Engineer: The target is a bacterial 4Fe-4S ferredoxin-type domain-containing protein: MAEPENNAKYDIEVNRKFCKNCRICIQFCPTGVYTEDDLGGPIIKFPEKCNNCRLCVIRCPEFAIKVEPKK

The starting antibody Fv is: VH: EVQLVESGGGLVQPGGSLRLSCAASGFISDEDLNHWVRQAPGKGLEWVGLILLATGVTIYDPKFQDRATISADNSKNTAYLQMNSLRAEDTAVYYCAREGLDRQFYWGQGTLVTVSS VL: DIQMTQSPSSLSASVGDRVTITCRASRDIFKFLNWYQQKPGKAPKVLIYYADRLKEGVPSRFSGSGSGTDYTLTISSLQPEDFATYYCLQDYSTHFTFGQGTKVEIK

The two are predicted to dock like this:
């Protein structure tokens, strides 16, 4: 299935080597950017909904998530 | 070192409101979370809610959601808790706490709110 | 809502004793559990976050363990300054909940 086109203002990167699939970023995203894969890890499904609130970055115990403005 | 000072406690009548302040000084980051926690006399700790200072995003315990408002004024390095429709069971010491990216928690000394006729 | 059941509610111990306090969550909290110490008239202090990570400056006699729903705080050799009330907190759900506390008293 093709990814939907979006006008996201932010690039979201998940370092899968650090991620422990704890679900905290999914749980705390107020705008619903992430969905959950079968292992509990984040899928960046709706990056256009990201408003850079920083909750996922701050709450991640492994510091696996970076969110930066698009250039 | 971050220092937090709560203020705005005191005696309030049932049905009244409280507005508490948490002024921060020292090293301050807008990526901190500012928590409100209360403790009724002789009882355990109860989390009320938080604000993420960088964005103003708030999260509340559902039991307070309809009558509590957490806000911040970053130009004054101050977070606020407003609660309405106070009852006797809202009598407590109210703490603010800051949680930084370094996992350090800084707590104020608390401010007592007494709800009594 | 995630309910936290902390046990025991109080205990008496002597200096040098090994002390164990447990918290049970009503569902999986994926190690999002913190331990706090509170002395009378004082604000709480964090001891342990993310179940088993010791806060900088906290003595190494404190340790945390657990996963899923069952979590434990251990004091390997109780010291006089450790007589306090201890709380767990889950911070997995969008609304955090504390355990009811465990008072550790001198025997």
């Amino acid at each position: 299935m093709a990814e939907p086109e979006n006008n996201a203002k932010y690039d979201i990167e998940v370092n899968r080597k650090f991620c422990k699939n704890c679900r905290i970023c999914i749980q705390f995203c107020p705008t619903g950017v992430y969905t959950e894969d079968d292992l509990g890890g984040p899928i960046i499904k709706f990056p256009e909904k990201c408003n850079n609130c920083r909750l996922c970055v701050i709450r991640c115990p492994e510091f696996a998530i970076k969110v930066e403005p698009k250039k | 070192e971050v220092q937090l000072v709560e203020s705005g406690g005191g005696l309030v009548q049932p049905g009244g409101s409280l507005r508490l302040s948490c002024a921060a000084s020292g090293f301050i980051s807008d990526e901190d979370l500012n928590h409100w926690v209360r403790q009724a006399p002789g009882k355990g700790l109860e989390w009320v809610g938080l604000i993420l200072l960088a964005t103003g995003v708030t999260i509340y315990d559902p039991k307070f959601q309809d009558r509590a408002t957490i806000s911040a004024d970053n130009s004054k390095n101050t977070a606020y808790l407003q609660m309405n429709s106070l009852r006797a069971e809202d009598t407590a010491v109210y703490y603010c706490a800051r949680e930084g990216l370094d996992r350090q928690f800084y707590w104020g000394q608390g401010t007592l709110v007494t709800v009594s006729s | 809502d995630i309910q936290m059941t902390q046990s025991p509610s109080s205990l008496s111990a002597s200096v040098g004793d090994r002390v164990t306090i447990t918290c049970r969550a009503s569902r999986d909290i994926f190690k999002f559990l913190n331990w706090y110490q509170q002395k009378p008239g004082k604000a709480p202090k964090v001891l342990i976050y993310y179940a088993d990570r010791l806060k900088e400056g906290v003595p190494s006699r404190f340790s945390g363990s657990g996963s899923g729903t069952d979590y434990t705080l251990t004091i390997s050799s109780l010291q006089p300054e450790d007589f306090a009330t201890y709380y767990c907190l889950q911070d997995y759900s969008t609304h955090f909940t504390f355990g009811q506390g465990t008072k550790v008293e001198i025997k």

Where does it sit?

Analyst: It covers two target stretches, Asn21 to Pro30 and Asn52 to Pro61, both part helix and part loop. The light chain lies mainly over the first and the heavy chain over the second. Each chain is numbered sequentially. All structures and binding outcomes here are computed, not measured.

Engineer: What happens with light-chain Phe30 to Asp?

Analyst: Predicted binding holds steady, so the parent sequence stays. Phe30 rests against target Arg23, whereas Asp leans on target Cys22 and forms no salt bridge. Light-chain Tyr92 also loses touch with Arg23. A ring seems optional at position 30.

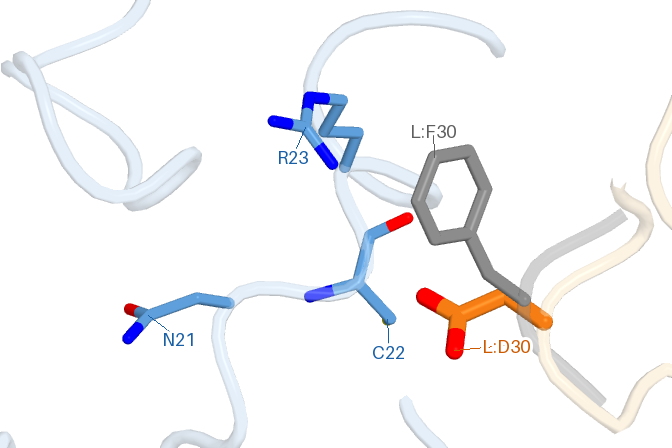
Light-chain Phe30 to Asp near target Asn21, Cys22 and Arg23, with the old side chain gray, the new one orange and the target blue. Here and below, any dashes link polar atoms that lie close in one sampled model; only those that persist from model to model count as bonds in the text.

Engineer: And heavy-chain Arg103 to Trp?

Analyst: That swap is predicted to diminish binding. Arg103, in CDR-H3, hydrogen-bonds to the backbone of target Ile58 and Cys60. The mutant has no reliable pose, but a rigid indole probably cannot replace arginine's long reach and multiple donors.

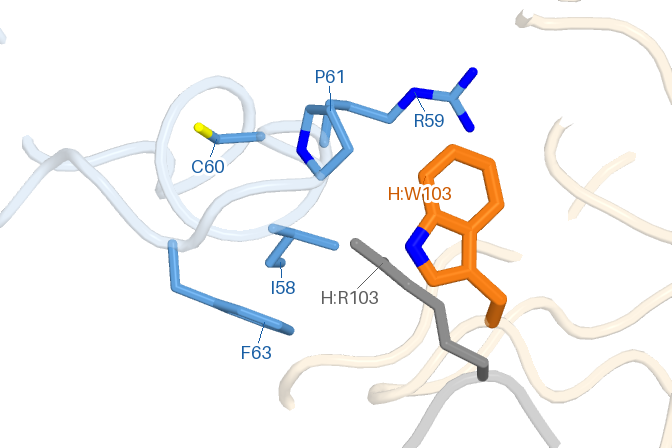
Heavy-chain Arg103 to Trp beside target Ile58, Arg59, Cys60 and Pro61.

Engineer: How does light-chain Tyr92 to Leu fare?

Analyst: It is predicted to diminish binding. This CDR-L3 tyrosine lies against target Arg23, Ile24 and Gln27. Leucine's placement is uncertain, though a branched side chain may cover that patch less well than a flat ring.

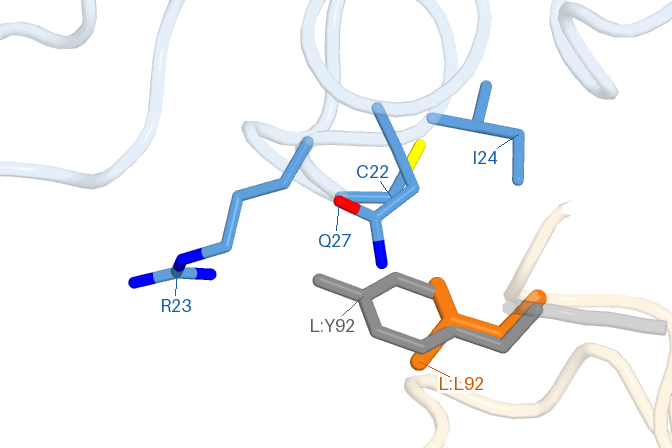
Light-chain Tyr92 to Leu, overlaid on the earlier pose, with target Cys22, Arg23, Ile24 and Gln27.

Engineer: What about light-chain Phe30 to Tyr?

Analyst: Binding is predicted to stay about level. Either ring sits against target Arg23, and the added hydroxyl finds no partner on the target.

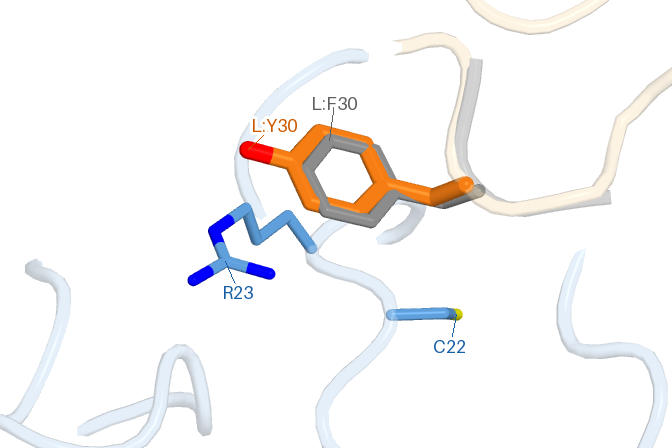
Light-chain Phe30 to Tyr beside target Cys22 and Arg23.

Engineer: And light-chain Ser93 to Thr?

Analyst: No real change is predicted. Both residues only graze target Gln27 and Phe28, so the extra methyl apparently has little to do. The parent sequence is still the starting one.

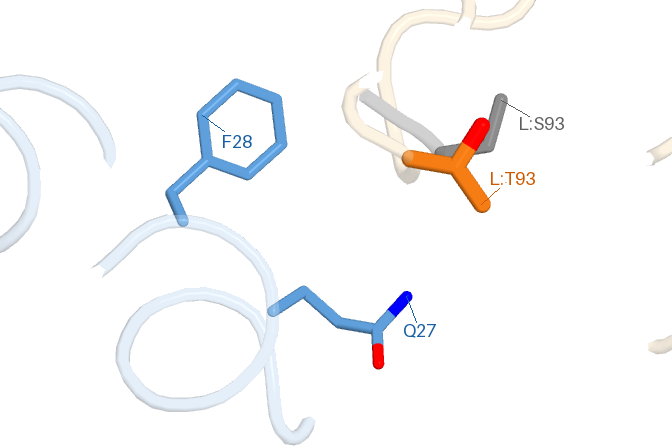
Light-chain Ser93 to Thr near target Gln27 and Phe28.

Engineer: Suppose heavy-chain Arg103 to Ile comes with light-chain Phe32 to Val?

Analyst: Together they are predicted to diminish binding sharply. Isoleucine's side chain cannot make Arg103's hydrogen bonds, and valine is much smaller than the CDR-L1 ring that spans target Cys22, Ile24 and Pro61. Either loss could matter, and no dependable pose emerges.

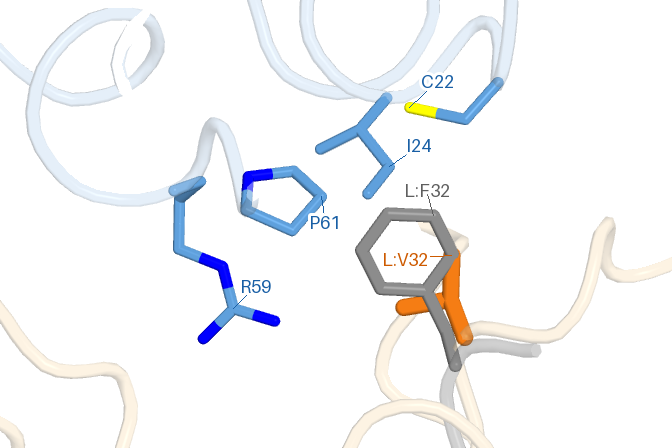
Light-chain Phe32 to Val with target Cys22, Ile24, Arg59 and Pro61.

Engineer: What of heavy-chain Thr55 to Val with light-chain Asp91 to Gln?

Analyst: This mutant is predicted to diminish binding. In the parent sequence, Thr55 hydrogen-bonds to the backbone of target Cys53, while Asp91 holds target Arg59 through a salt bridge and a backbone hydrogen bond. The swaps remove a hydroxyl and a charge, but with the pose unresolved, neither can be singled out.

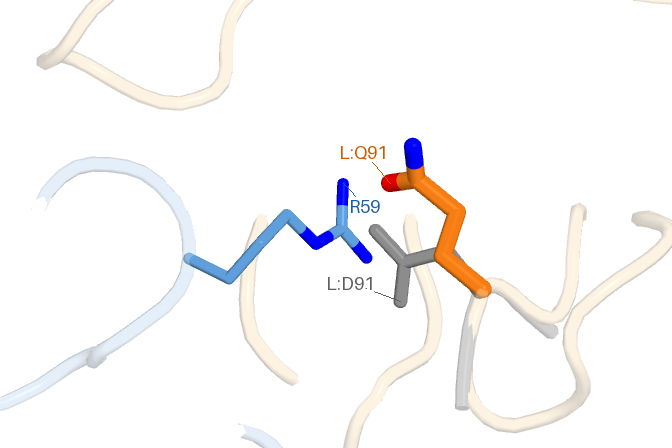
Light-chain Asp91 to Gln beside target Arg59.

Engineer: And heavy-chain Thr55 to Tyr with light-chain Tyr92 to His?

Analyst: Predicted binding is essentially unchanged, and the pair is not kept. Tyr55 gives up the bond to target Cys53 and rests on target Arg54. His92 keeps target Ile24 and Gln27, loses Arg23 and hydrogen-bonds to the Cys22 backbone. Gains and losses may cancel.

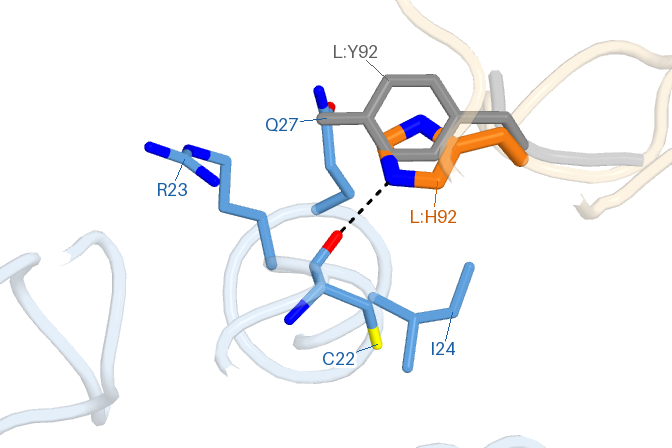
Light-chain Tyr92 to His among target Cys22, Arg23, Ile24 and Gln27.

Engineer: How about light-chain Tyr50 to Leu plus light-chain Tyr92 to Glu?

Analyst: The pair is predicted to diminish binding greatly. It removes the ring against target Pro61 and the ring over target Arg23, Ile24 and Gln27. The mutant cannot be placed with confidence, but a carboxylate is plausibly a poor cover for nonpolar Ile24.

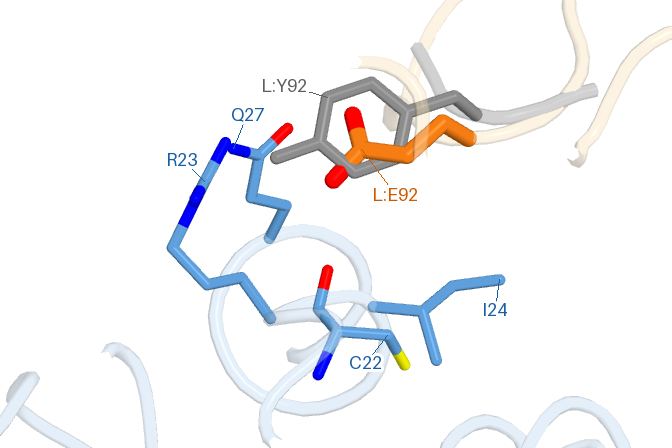
Light-chain Tyr92 to Glu with target Cys22, Arg23, Ile24 and Gln27.

Engineer: What does light-chain Tyr92 to Trp do?

Analyst: It is predicted to boost binding, and this mutant becomes the parent sequence. Tryptophan keeps tyrosine's contacts with target Arg23, Ile24 and Gln27 and adds a hydrogen bond to the Cys22 backbone. The indole seems to combine broad coverage with a ring NH donor like histidine's.

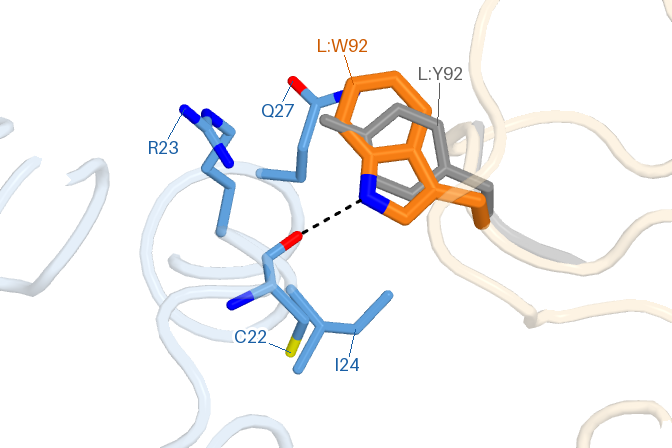
Light-chain Tyr92 to Trp among target Cys22, Arg23, Ile24 and Gln27.

Engineer: And heavy-chain Leu52 to Tyr with light-chain Thr94 to Met?

Analyst: These swaps are predicted to boost binding, and both join the parent sequence. Tyr52, in CDR-H2, covers target Arg54, Leu55 and Ile58, as leucine does. Met94 settles against target Phe28, which threonine only brushes. Heavy-chain Thr55 gains contact with target Arg54, and heavy-chain Val57 with target Cys53 and Leu55.

Meanwhile, heavy-chain Glu31 loses its salt bridge to target Arg54, and light-chain Tyr50 leaves target Pro61. Fuller nonpolar packing may outweigh those losses, though neither swap can be credited alone.

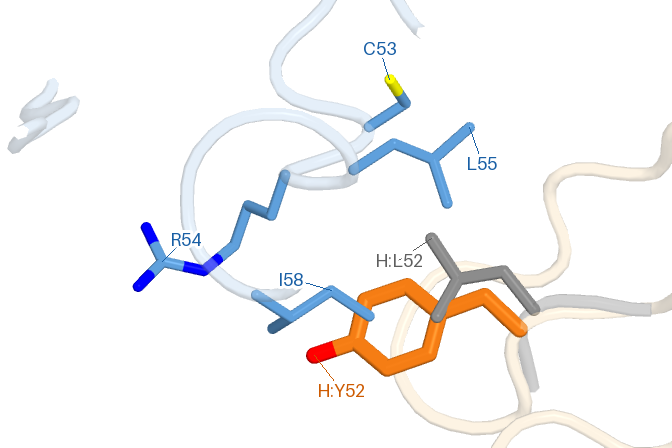
Heavy-chain Leu52 to Tyr with target Cys53, Arg54, Leu55 and Ile58.

Engineer: What about heavy-chain Asn34 to Met with light-chain Asp91 to Ile?

Analyst: The combination is predicted to boost binding and becomes the parent sequence. Neither residue at 34 touches the target steadily. Ile91 gives up the salt bridge to target Arg59 but keeps the backbone hydrogen bond. Heavy-chain Arg103 gains contact with target Arg59 and bonds to the Ile58 backbone, and heavy-chain Ile59 reaches target Pro30. Heavy-chain Leu33 and Leu101 ease off target Ile58.

The salt bridge appears dispensable here, perhaps because heavy-chain Glu99 also pairs with Arg59. The contacts do not clearly explain the gain or which swap supplies it.

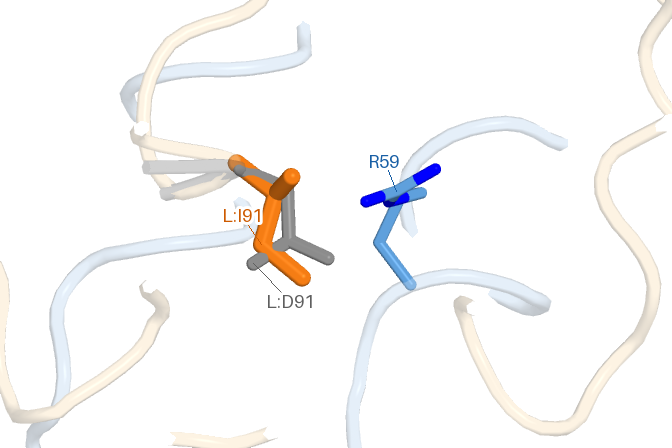
Light-chain Asp91 to Ile beside target Arg59.

Engineer: And heavy-chain Leu33 to Val with light-chain Phe30 to Pro?

Analyst: That mutant is predicted to diminish binding steeply. Leu33 skims target Leu55, Ile58 and Arg59, while valine skims only Ile58. Proline largely loses Phe30's contact with target Cys22 and Arg23. Heavy-chain Tyr52, Thr55 and Val57 lose, respectively, target Arg54, the Cys53 hydrogen bond and Leu55, although heavy-chain Glu31 and light-chain Tyr50 regain their old partners. Since position 30 tolerates Asp and Tyr, proline may distort the loop, or the shorter residue at 33 may unsettle CDR-H2.

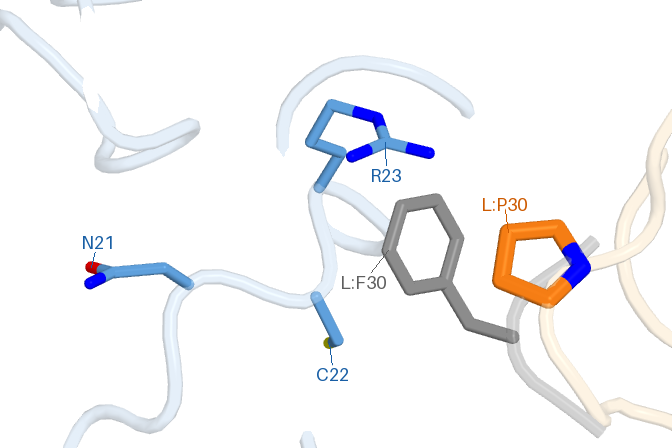
Light-chain Phe30 to Pro near target Asn21, Cys22 and Arg23.

Engineer: How does heavy-chain Arg103 to Gly with light-chain Ser93 to Val fare?

Analyst: It is predicted to diminish binding severely, with no trustworthy pose. Glycine has no side chain to bond to target Ile58 or lie along Arg59. Ser93 is at the fringe, near target Gln27 and Phe28, so losing the arginine is the likelier cause, although valine's part is not isolated.

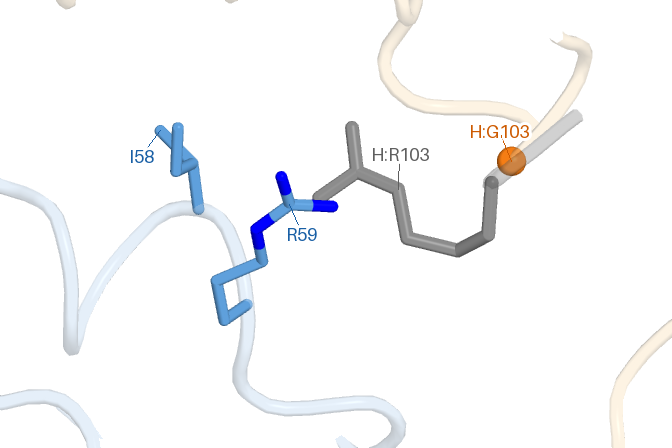
Heavy-chain Arg103 to Gly beside target Ile58 and Arg59.

Engineer: And heavy-chain Leu33 to Ala with light-chain Ile91 to Arg?

Analyst: These are predicted to diminish binding by a wide margin. Ala33 loses leucine's light touch on the target. Arg91 drops the backbone hydrogen bond and puts a positive charge beside target Arg59. Heavy-chain Tyr52 gains a hydrogen bond to Arg59 but leaves target Arg54, and heavy-chain Thr55 lets go of target Cys53. Repulsion may contribute, but both mutants that shorten Leu33 also lose CDR-H2 contacts.

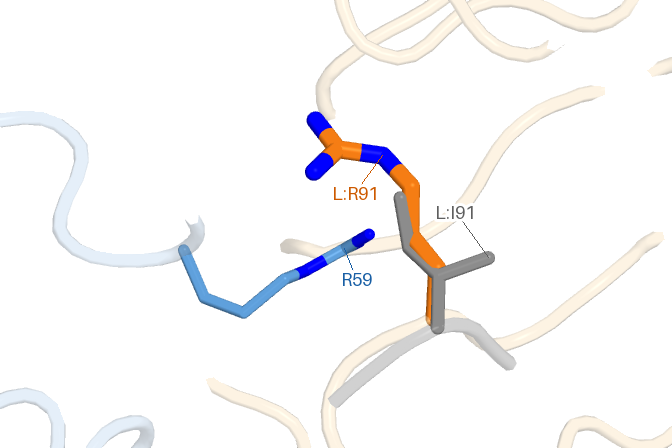
Light-chain Ile91 to Arg beside target Arg59.

Engineer: Which design comes out best?

Analyst: It carries heavy-chain Asn34 to Met and Leu52 to Tyr, with light-chain Asp91 to Ile, Tyr92 to Trp and Thr94 to Met. Together they are predicted to boost binding greatly over the start, with a confidently modelled interface: VH: EVQLVESGGGLVQPGGSLRLSCAASGFISDEDLMHWVRQAPGKGLEWVGLIYLATGVTIYDPKFQDRATISADNSKNTAYLQMNSLRAEDTAVYYCAREGLDRQFYWGQGTLVTVSS VL: DIQMTQSPSSLSASVGDRVTITCRASRDIFKFLNWYQQKPGKAPKVLIYYADRLKEGVPSRFSGSGSGTDYTLTISSLQPEDFATYYCLQIWSMHFTFGQGTKVEIK

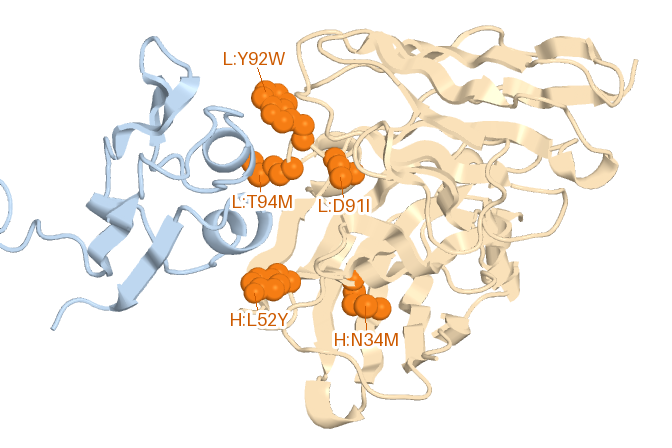
The final complex, with the target pale blue, the binder pale orange and side chains that differ from the start as orange spheres.

Engineer: So what does this target want from a binder?

Analyst: The predictions favor an aromatic ring at light-chain 92, ideally tryptophan, covering target Arg23, Ile24 and Gln27 while bonding to the Cys22 backbone. They also favor arginine at heavy-chain 103, bonding to the target Ile58 backbone.

In the best model, light-chain Phe32 spans target Ile24 and Pro61, and light-chain Met94 and Phe96 meet target Phe28. Heavy-chain Tyr52, Thr55, Val57 and Ile59 supply mostly nonpolar packing around target Cys53 to Ile58. Target Arg59 takes a salt bridge from heavy-chain Glu99 and a backbone hydrogen bond from light-chain 91, where isoleucine serves.

Light-chain 30 and 93 allow some variation. The predictions argue against replacing heavy-chain Arg103 or removing the ring at light-chain 92. On the weaker evidence of paired swaps, they also disfavor shrinking heavy-chain Leu33 or light-chain Phe32, proline at light-chain 30, and a positive charge at light-chain 91.